# Nanobody variants against a DUF5753 domain-containing protein

Target, a DUF5753 domain-containing protein: MNTWATWTTQGVLAGHGGVRTVEVGVITGDLTLHTMWIDGEARLTVQYSGALDWFTVEGSPVPAADEATAREVHQRMVEAVKTGGGATAPAQG

Starting nanobody, numbered sequentially along its chain: EVKLVESGGGLVQPGGSLRLSCAASGFTSSILAMAWYRQTPGKQRDLVADIFINGYTNYGDSVKGRFTISRDNTKNTVYLQMNSLKPEDTAVYYCTAREIVGDRTNSDNASWGQGTQVTVSS

The two are predicted to dock like this:
């Protein structure tokens, strides 16, 4: 079965213009980011902090050959959300 | 301390169905993932299915198409619907849960239930 790793960052205050999601469009406010590395990909999802529903960040999944790459994708996503402007999944990197 | 309570095991004829349930309590943060493993005597525990907080699911090859994992996040309960059961599915089925610990969680750290026996026999 597949090895996986995840990173979760709570309390990310989205910048003006928020983050783009597949399911509900742009969301903003106090967000929680979740990145899952599995099967050579980083899958990025986001929720309003404390809610039950998770939304797919536009551009997710992105390629990530190893865990270290996926961790960097997570960190870049956190910074992109803080910047706002309709953030989407960052390129690996 | 996370506690996991499994139910739904038992004896069933080949071709039959069972639904396993596992309720988690005692967690201090969100439960990232819940899973079912199974073990036959003398063998290692094998992943049957897992389901993550974001809805991602993963299945062992031998159960794809026959088993379905689902999760009720409001109850922190995971279910395993097992259809078209075969004698090879006979095992002790263990529920697992992984809490979010710090910002990183991986496949190596889980809380385990005590297991429920599933027996598929004529």
């Amino acid at each position: 079965m597949n090895t996986w790793a995840t990173w979760t960052t709570q309390g990310v205050l989205a910048g003006h213009g928020g983050v783009r999601t597949v399911e509900v469009g742009v969301i903003t406010g106090d967000l929680t980011l979740h990145t899952m590395w599995i099967d050579g990909e980083a899958r990025l999802t986001v929720q309003y902090s404390g809610a039950l529903d998770w939304f797919t960040v536009e551009g997710s999944p992105v390629p990530a050959a190893d865990e270290a790459t996926a961790r960097e994708v997570h960190q870049r996503m956190v910074e992109a959300v803080k910047t706002g402007g309709g953030a989407t999944a960052p390129a690996q990197g | 301390e996370v506690k996991l309570v499994e139910s739904g095991g038992g004896l069933v004829q080949p071709g039959g169905s069972l639904r396993l349930s596992c309720a988690a309590s005692g967690f201090t943060s969100s439960i990232l993932a819940m899973a079912w493993y199974r073990q036959t005597p003398g063998k290692q525990r094998d992943l049957v299915a897992d389901i993550f907080i974001n809805g991602y699911t993963n299945y062992g090859d031998s159960v794809k198409g026959r088993f379905t994992i689902s999760r009720d996040n409001t109850k922190n309960t995971v279910y395993l619907q097992m259809n078209s059961l075969k004698p090879e599915d006979t095992a002790v089925y263990y529920c697992t849960a992984r809490e979010i610990v710090g910002d990183r969680t991986n496949s190596d750290n889980a809380s385990w239930g005590q297991g429920t026996q599933v027996t598929v026999s004529s």

All structures and binding changes here are computed by a model, not measured.

## Trial 1: Tyr56Asp

The binder's Tyr56, in CDR2, rests against target Met36, Ile38 and Arg43 and hydrogen-bonds to Asp39. Does the Tyr56Asp variant show enhanced predicted affinity over the starting design?

Prediction: No, diminished. The variant cannot be placed reliably on the target. Aspartate probably gives up the ring's packing while bringing a negative charge near target Asp39. The starting design remains the running best.

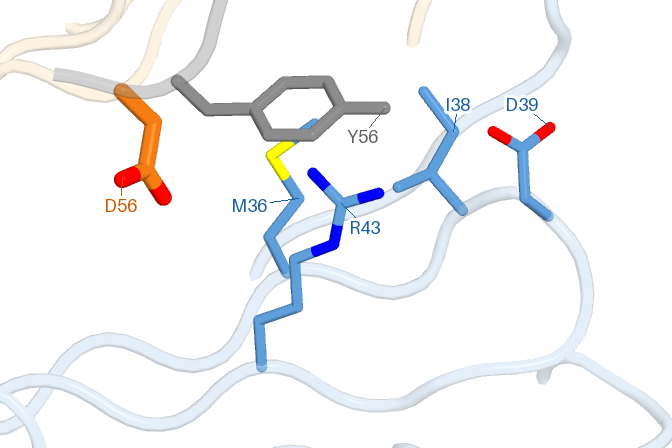
Tyr56Asp, with the old side chain gray, the new one orange, and target Met36, Ile38, Asp39 and Arg43 blue. These views use one predicted model apiece and draw its polar contacts as dashes; the discussion ignores those that don't recur across predictions.

## Trial 2: Tyr56Leu

Leucine offers a nonpolar replacement for the same tyrosine beside target Met36 and Ile38. Judge the Tyr56Leu variant: does modelled binding drop?

Prediction: Yes, it drops. Again no dependable structure emerges. Hydrophobicity alone seems insufficient here, perhaps because leucine lacks tyrosine's reach, flat face and hydroxyl. Tyr56 stays.

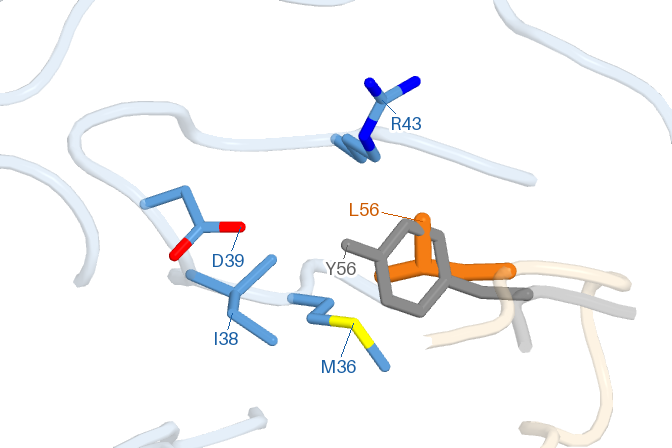
Tyr56Leu beside target Met36, Ile38, Asp39 and Arg43.

## Trial 3: Ser107Leu

In CDR3, Ser107 lies against target Trp4, and their backbones hydrogen-bond. Should we expect tighter or looser binding after Ser107Leu?

Prediction: Looser. The new contacts are uncertain, but a bulky side chain may be hard to fit where the backbones approach so closely. The swap is dropped.

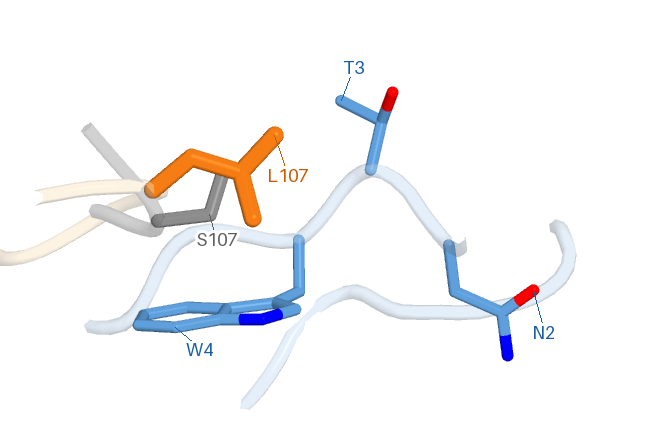
Ser107Leu with target Asn2, Thr3 and Trp4.

## Trial 4: Ile53Asn

Ile53 of CDR2 leans on Trp54 in a target loop. Is the Ile53Asn variant predicted to bind the target more strongly?

Prediction: No, it appears to bind more weakly. The model finds no convincing arrangement. Asparagine is similar in size, but its polar amide is probably a poor substitute for hydrocarbon against the tryptophan ring. Ile53 is kept.

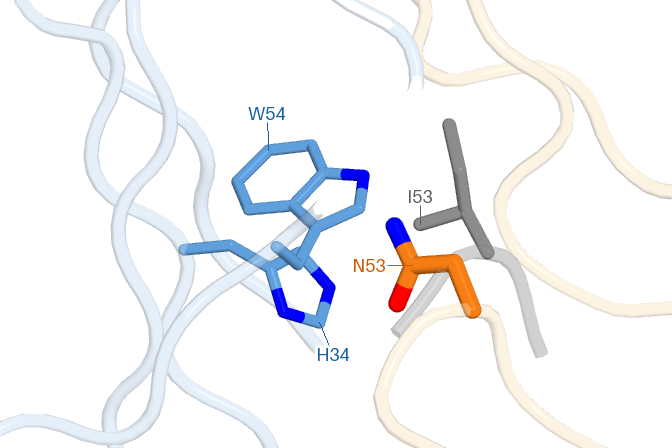
Ile53Asn near target His34 and Trp54.

## Trial 5: Arg104Glu

CDR3's Arg104 touches target Trp7 and forms a salt bridge with Glu67 on a target helix. What is the net effect on computed binding when Arg104Glu reverses the charge?

Prediction: No net effect. Glu104 meets target Trp4 and pairs with the backbone of Thr6. Binder Asp103 takes over the contact with target Trp7 but loses its backbone bond to Thr8. The loop seems to compensate by shifting, and the running best is unchanged.

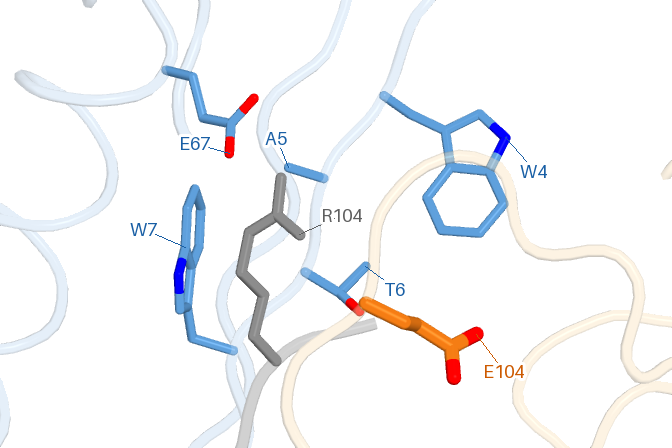
Arg104Glu among target Trp4, Ala5, Thr6, Trp7 and Glu67.

## Trial 6: Ile53Tyr

This swap puts a large aromatic residue where the binder's isoleucine meets target Trp54. Would you expect Ile53Tyr to give the target a stronger partner than the running best?

Prediction: No, a weaker one. With no trustworthy structure to inspect, one guess is that the ring is too large or too flat for the space isoleucine fills. Isoleucine stays.

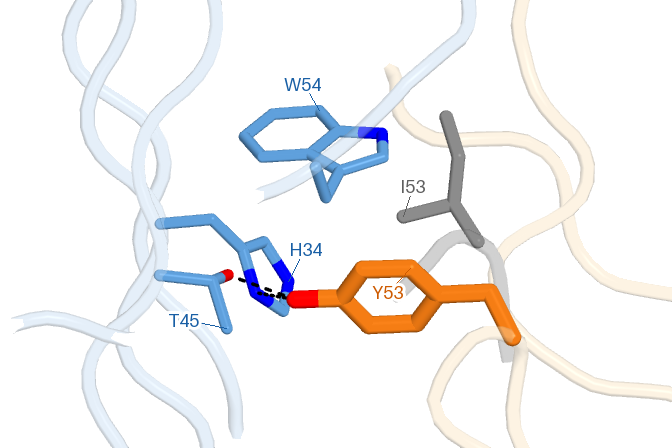
Ile53Tyr with target His34, Thr45 and Trp54.

## Trial 7: Arg98Met

Arg98, near the beginning of CDR3, lies against target Trp4. Does the Arg98Met variant show enhanced predicted affinity over the running best?

Prediction: No, diminished. The variant's position on the target is unresolved. Methionine often sits well against aromatic rings, so the cause is unclear. The swap is not kept.

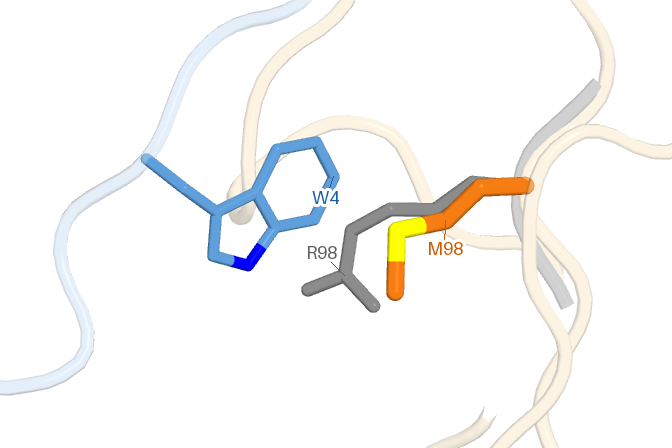
Arg98Met next to target Trp4.

## Trial 8: Arg104Gly

Glycine removes the binder side chain that reaches target Trp7 and Glu67. Judge the Arg104Gly variant: does modelled binding drop?

Prediction: No, it holds steady. Gly104 hydrogen-bonds through its backbone to target Thr6. Binder Asp103 gives up its backbone bond to target Thr8, but meets Trp7 and forms a salt bridge with Arg71. Rearrangement again appears to cover for the arginine. The running best stands.

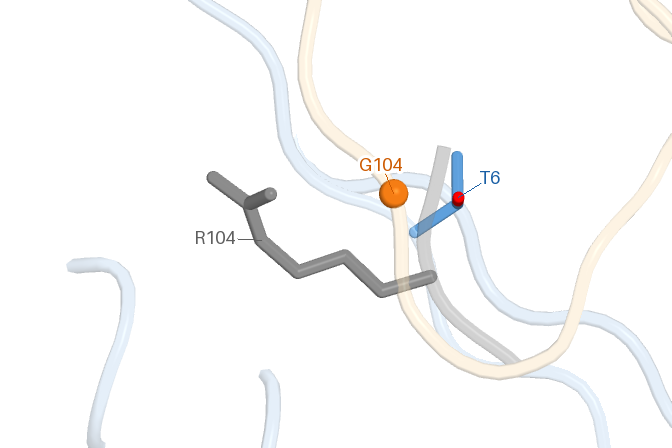
Arg104Gly near target Thr6, with the old binder overlaid on the new pose.

## Trial 9: Leu32Glu

Leu32, in CDR1, contacts target Trp4 and Thr6. Should we expect tighter or looser binding after Leu32Glu?

Prediction: Tighter, by a large margin. Glu32 keeps those contacts, reaches target His34, and hydrogen-bonds to Thr6 and His34. Its carbon stem probably preserves the packing while its carboxylate satisfies polar groups on the target's strands. That apparently outweighs losses elsewhere, including the bond from binder Tyr56 to target Asp39. This variant becomes the running best.

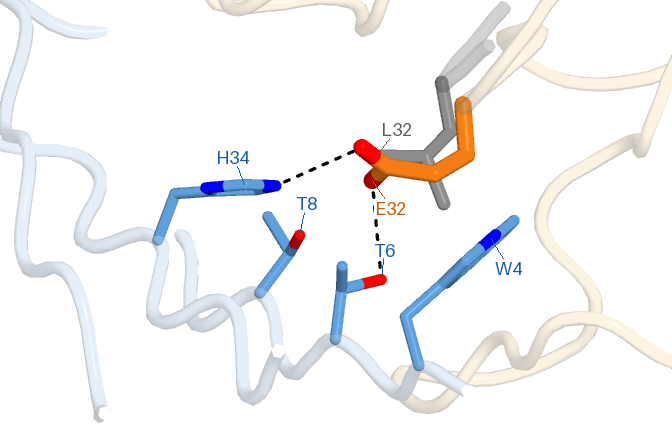
Leu32Glu among target Trp4, Thr6, Thr8 and His34.

## Trial 10: Asn58Arg

Asn58 of CDR2 only grazes target Asn2 and Ile38. What is the net effect on computed binding when the running best takes on Asn58Arg?

Prediction: A net gain. Arg58 settles against target Ile38 and forms a salt bridge with Asp39. The longer side chain likely spans a gap that asparagine leaves open, though this does not establish that its charge matters. The swap is carried forward alongside Glu32.

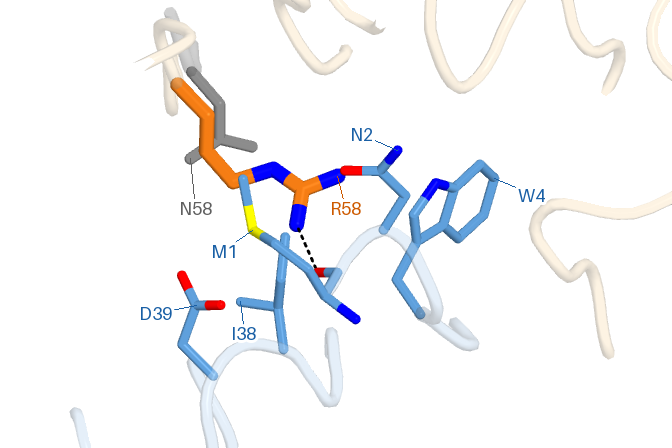
Asn58Arg with target Met1, Asn2, Trp4, Ile38 and Asp39.

## Trial 11: Glu32Ile

The binder's Glu32 touches target Trp4 and hydrogen-bonds to Thr6 and His34. Does the Glu32Ile variant show enhanced predicted affinity over the running best?

Prediction: No, diminished. Ile32 touches only target Thr6. Like leucine, it has no side-chain group that can hydrogen-bond, which suggests that glutamate's polar tip matters here. Glu32 stays.

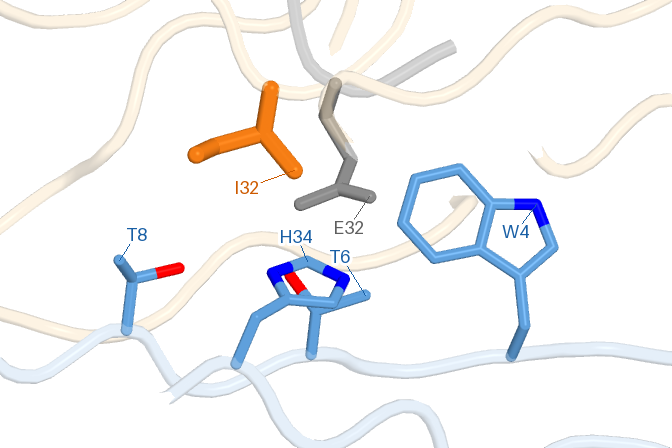
Glu32Ile beside target Trp4, Thr6, Thr8 and His34.

## Trial 12: Ile53Phe

In the running best, Ile53 nestles against target His34 and Trp54. Is the Ile53Phe variant predicted to bind more strongly?

Prediction: No, it appears to bind far more weakly. Phe53 touches the same residues, but binder Glu32 and Asn54 lose their packing against target His34, and Asn54 also parts from target Thr45. The ring probably crowds its neighbors out of position, which would fit the tyrosine result too. Ile53 is retained.

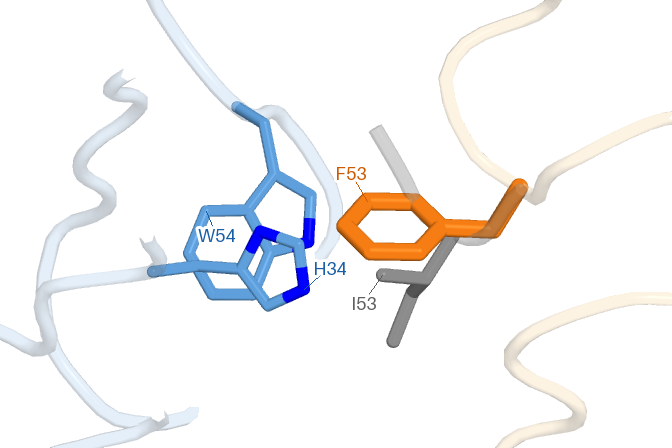
Ile53Phe against target His34 and Trp54.

## Trial 13: Arg98Ile

This swap replaces the long, charged CDR3 side chain on target Trp4 with a short, branched one. What is the net effect of Arg98Ile on computed binding?

Prediction: A net gain. Ile98 still meets target Trp4. Binder Leu47 and Arg58 now reach target Met1, and binder Thr74 reaches target Leu52, although some contacts go, including binder Ser107's backbone bond. A compact shape may seat the nanobody better than flexible arginine or methionine, but methionine was tried in a different background. Ile98 joins the running best.

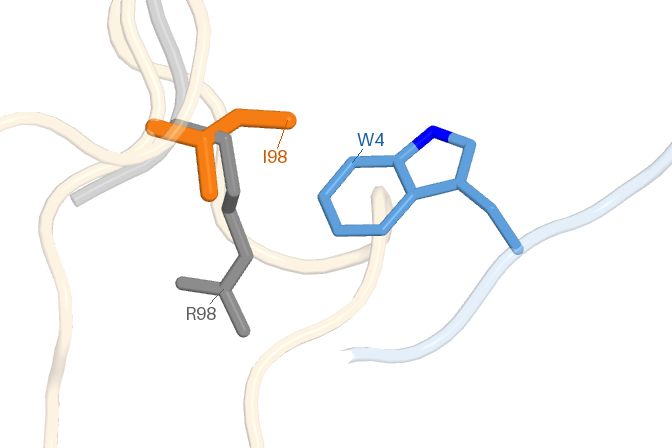
Arg98Ile next to target Trp4.

## Trial 14: Asn106Phe

CDR3's Asn106 makes only glancing contact with target Trp4 and Ala5. Would you expect Asn106Phe to give the target a stronger partner?

Prediction: No, a weaker one. Phe106 merely brushes target Trp4 and Glu67, while binder Ala33 regains contact with that tryptophan. The new ring may be left with nowhere to bury itself, though the contacts do not clearly explain the loss. Asn106 stays.

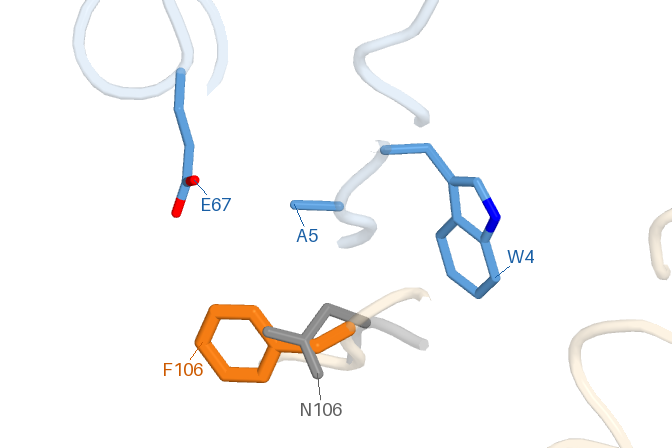
Asn106Phe near target Trp4, Ala5 and Glu67.

## Trial 15: Phe52Arg

Phe52, in CDR2, presses against target Trp4 and Met36. Does the Phe52Arg variant show enhanced predicted affinity over the running best?

Prediction: No, greatly diminished. Arg52 reaches the same residues, but binder Leu47 and Arg58 lose target Met1, and Arg58 loses its hydrogen bond to the backbone of target Asn2. Burying a charge in this nonpolar patch is probably costly. Phe52 is kept.

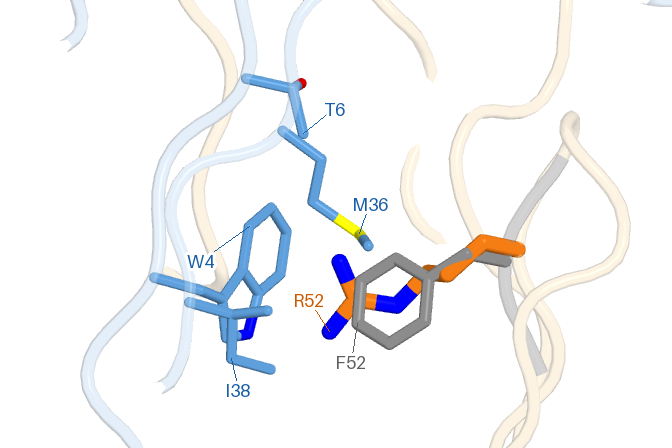
Phe52Arg among target Trp4, Thr6, Met36 and Ile38.

## Trial 16: Asn106Asp

Aspartate adds a negative charge with little change of shape where binder Asn106 skims target Trp4 and Ala5. Judge the Asn106Asp variant: does modelled binding drop?

Prediction: No, it holds steady. Asp106 touches and hydrogen-bonds to target Asn2, while binder Arg58 loses its own bond there and, along with binder Leu47, leaves target Met1. The changes plausibly cancel, and the swap is not adopted.

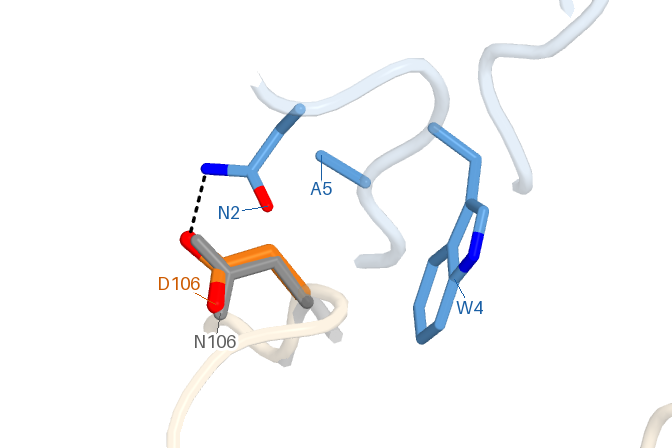
Asn106Asp with target Asn2, Trp4 and Ala5.

## Trial 17: Arg58Glu

The binder's Arg58 now lies along target Met1 and Ile38 and hydrogen-bonds to the backbone of Asn2. Should we expect tighter or looser binding after Arg58Glu?

Prediction: Neither, really. Glu58 also rests on target Ile38 and hydrogen-bonds to Asn2. Since opposite charges fare alike, length and a polar tip probably count for more than the sign of the charge. Arg58 remains.

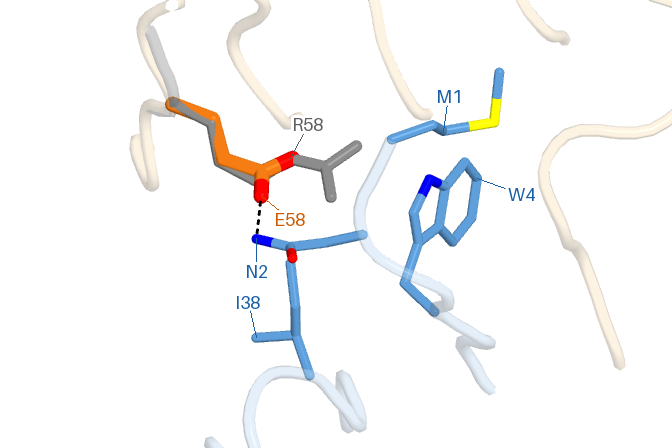
Arg58Glu beside target Met1, Asn2, Trp4 and Ile38.

## Trial 18: Arg104Thr

The binder's Arg104 still contacts target Trp7 and pairs with Glu67. Is the Arg104Thr variant predicted to bind more strongly?

Prediction: No, it appears comparable. Thr104 touches and hydrogen-bonds to target Trp7, and binder Asp103 forms a salt bridge with target Arg71. Contacts with target Met1 go, and those with Asn2 pass from CDR2 to CDR3. Once more the arginine's salt bridge seems replaceable. The running best is unchanged.

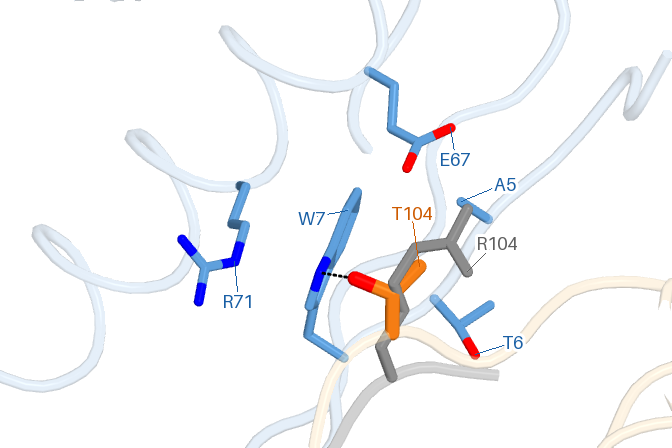
Arg104Thr among target Ala5, Thr6, Trp7, Glu67 and Arg71.

## Trial 19: Thr105Asp

Thr105 of CDR3 sits against target Trp4 and pairs backbone to backbone with Thr6. What is the net effect of Thr105Asp on computed binding?

Prediction: No net effect. Asp105 loses the packing but keeps the backbone bond, and binder Gly102 replaces Asp103 as the backbone partner of target Thr8. This stretch probably holds on mainly through its main chain. Thr105 stays.

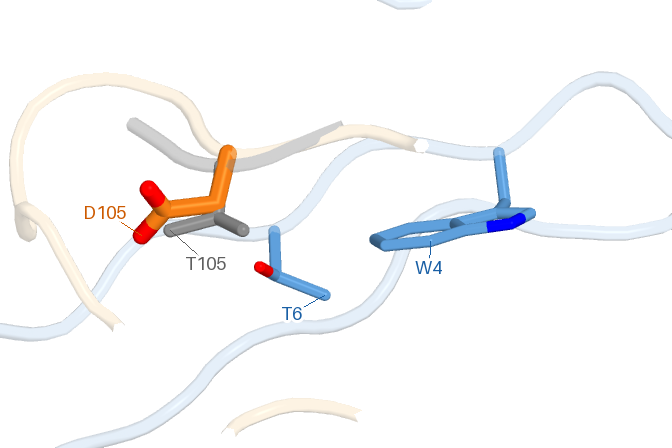
Thr105Asp with target Trp4 and Thr6.

## The overall best

The best design carries Leu32Glu+Asn58Arg+Arg98Ile and is predicted to bind far better than the starting nanobody, with a confidently modelled interface.

Its sequence: EVKLVESGGGLVQPGGSLRLSCAASGFTSSIEAMAWYRQTPGKQRDLVADIFINGYTRYGDSVKGRFTISRDNTKNTVYLQMNSLKPEDTAVYYCTAIEIVGDRTNSDNASWGQGTQVTVSS

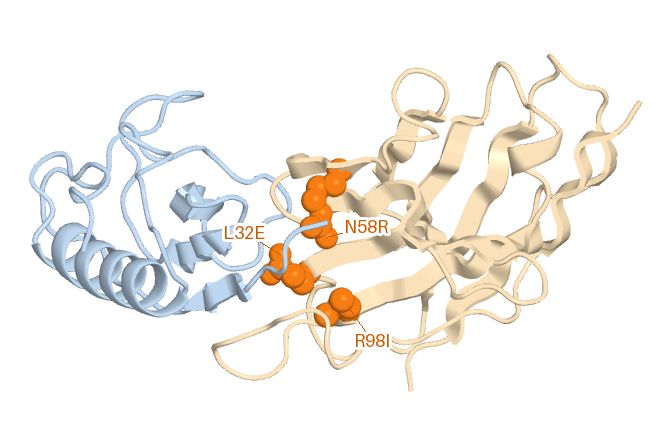
The whole final complex, with the target pale blue, the binder pale orange, and side chains that differ from the start as orange spheres.

## What this target wants from a binder

The predictions favor a binder that surrounds target Trp4 with close packing and satisfies the polar groups nearby. Glutamate at binder position 32 brings the largest predicted gain, probably by hydrogen-bonding to target Thr6 and His34. At binder position 98, compact isoleucine is preferred to arginine.

In CDR2, they favor phenylalanine at 52 against target Trp4 and Met36, isoleucine at 53 against target His34 and Trp54, and tyrosine at 56 across target Met36, Ile38 and Arg43. Binder position 58 suits a long, polar-tipped side chain of either charge that reaches target Ile38.

Further along CDR3, backbone pairing with the target's Thr6 to Thr8 strand seems to matter more than the side chains at 104 and 105, where every swap tried is tolerated without predicted benefit.

On the binder, the predictions discourage nonpolar side chains at 32, arginine at 52, aromatic rings or asparagine at 53, aspartate or leucine at 56, methionine at 98, and bulky hydrophobic residues at 106 or 107.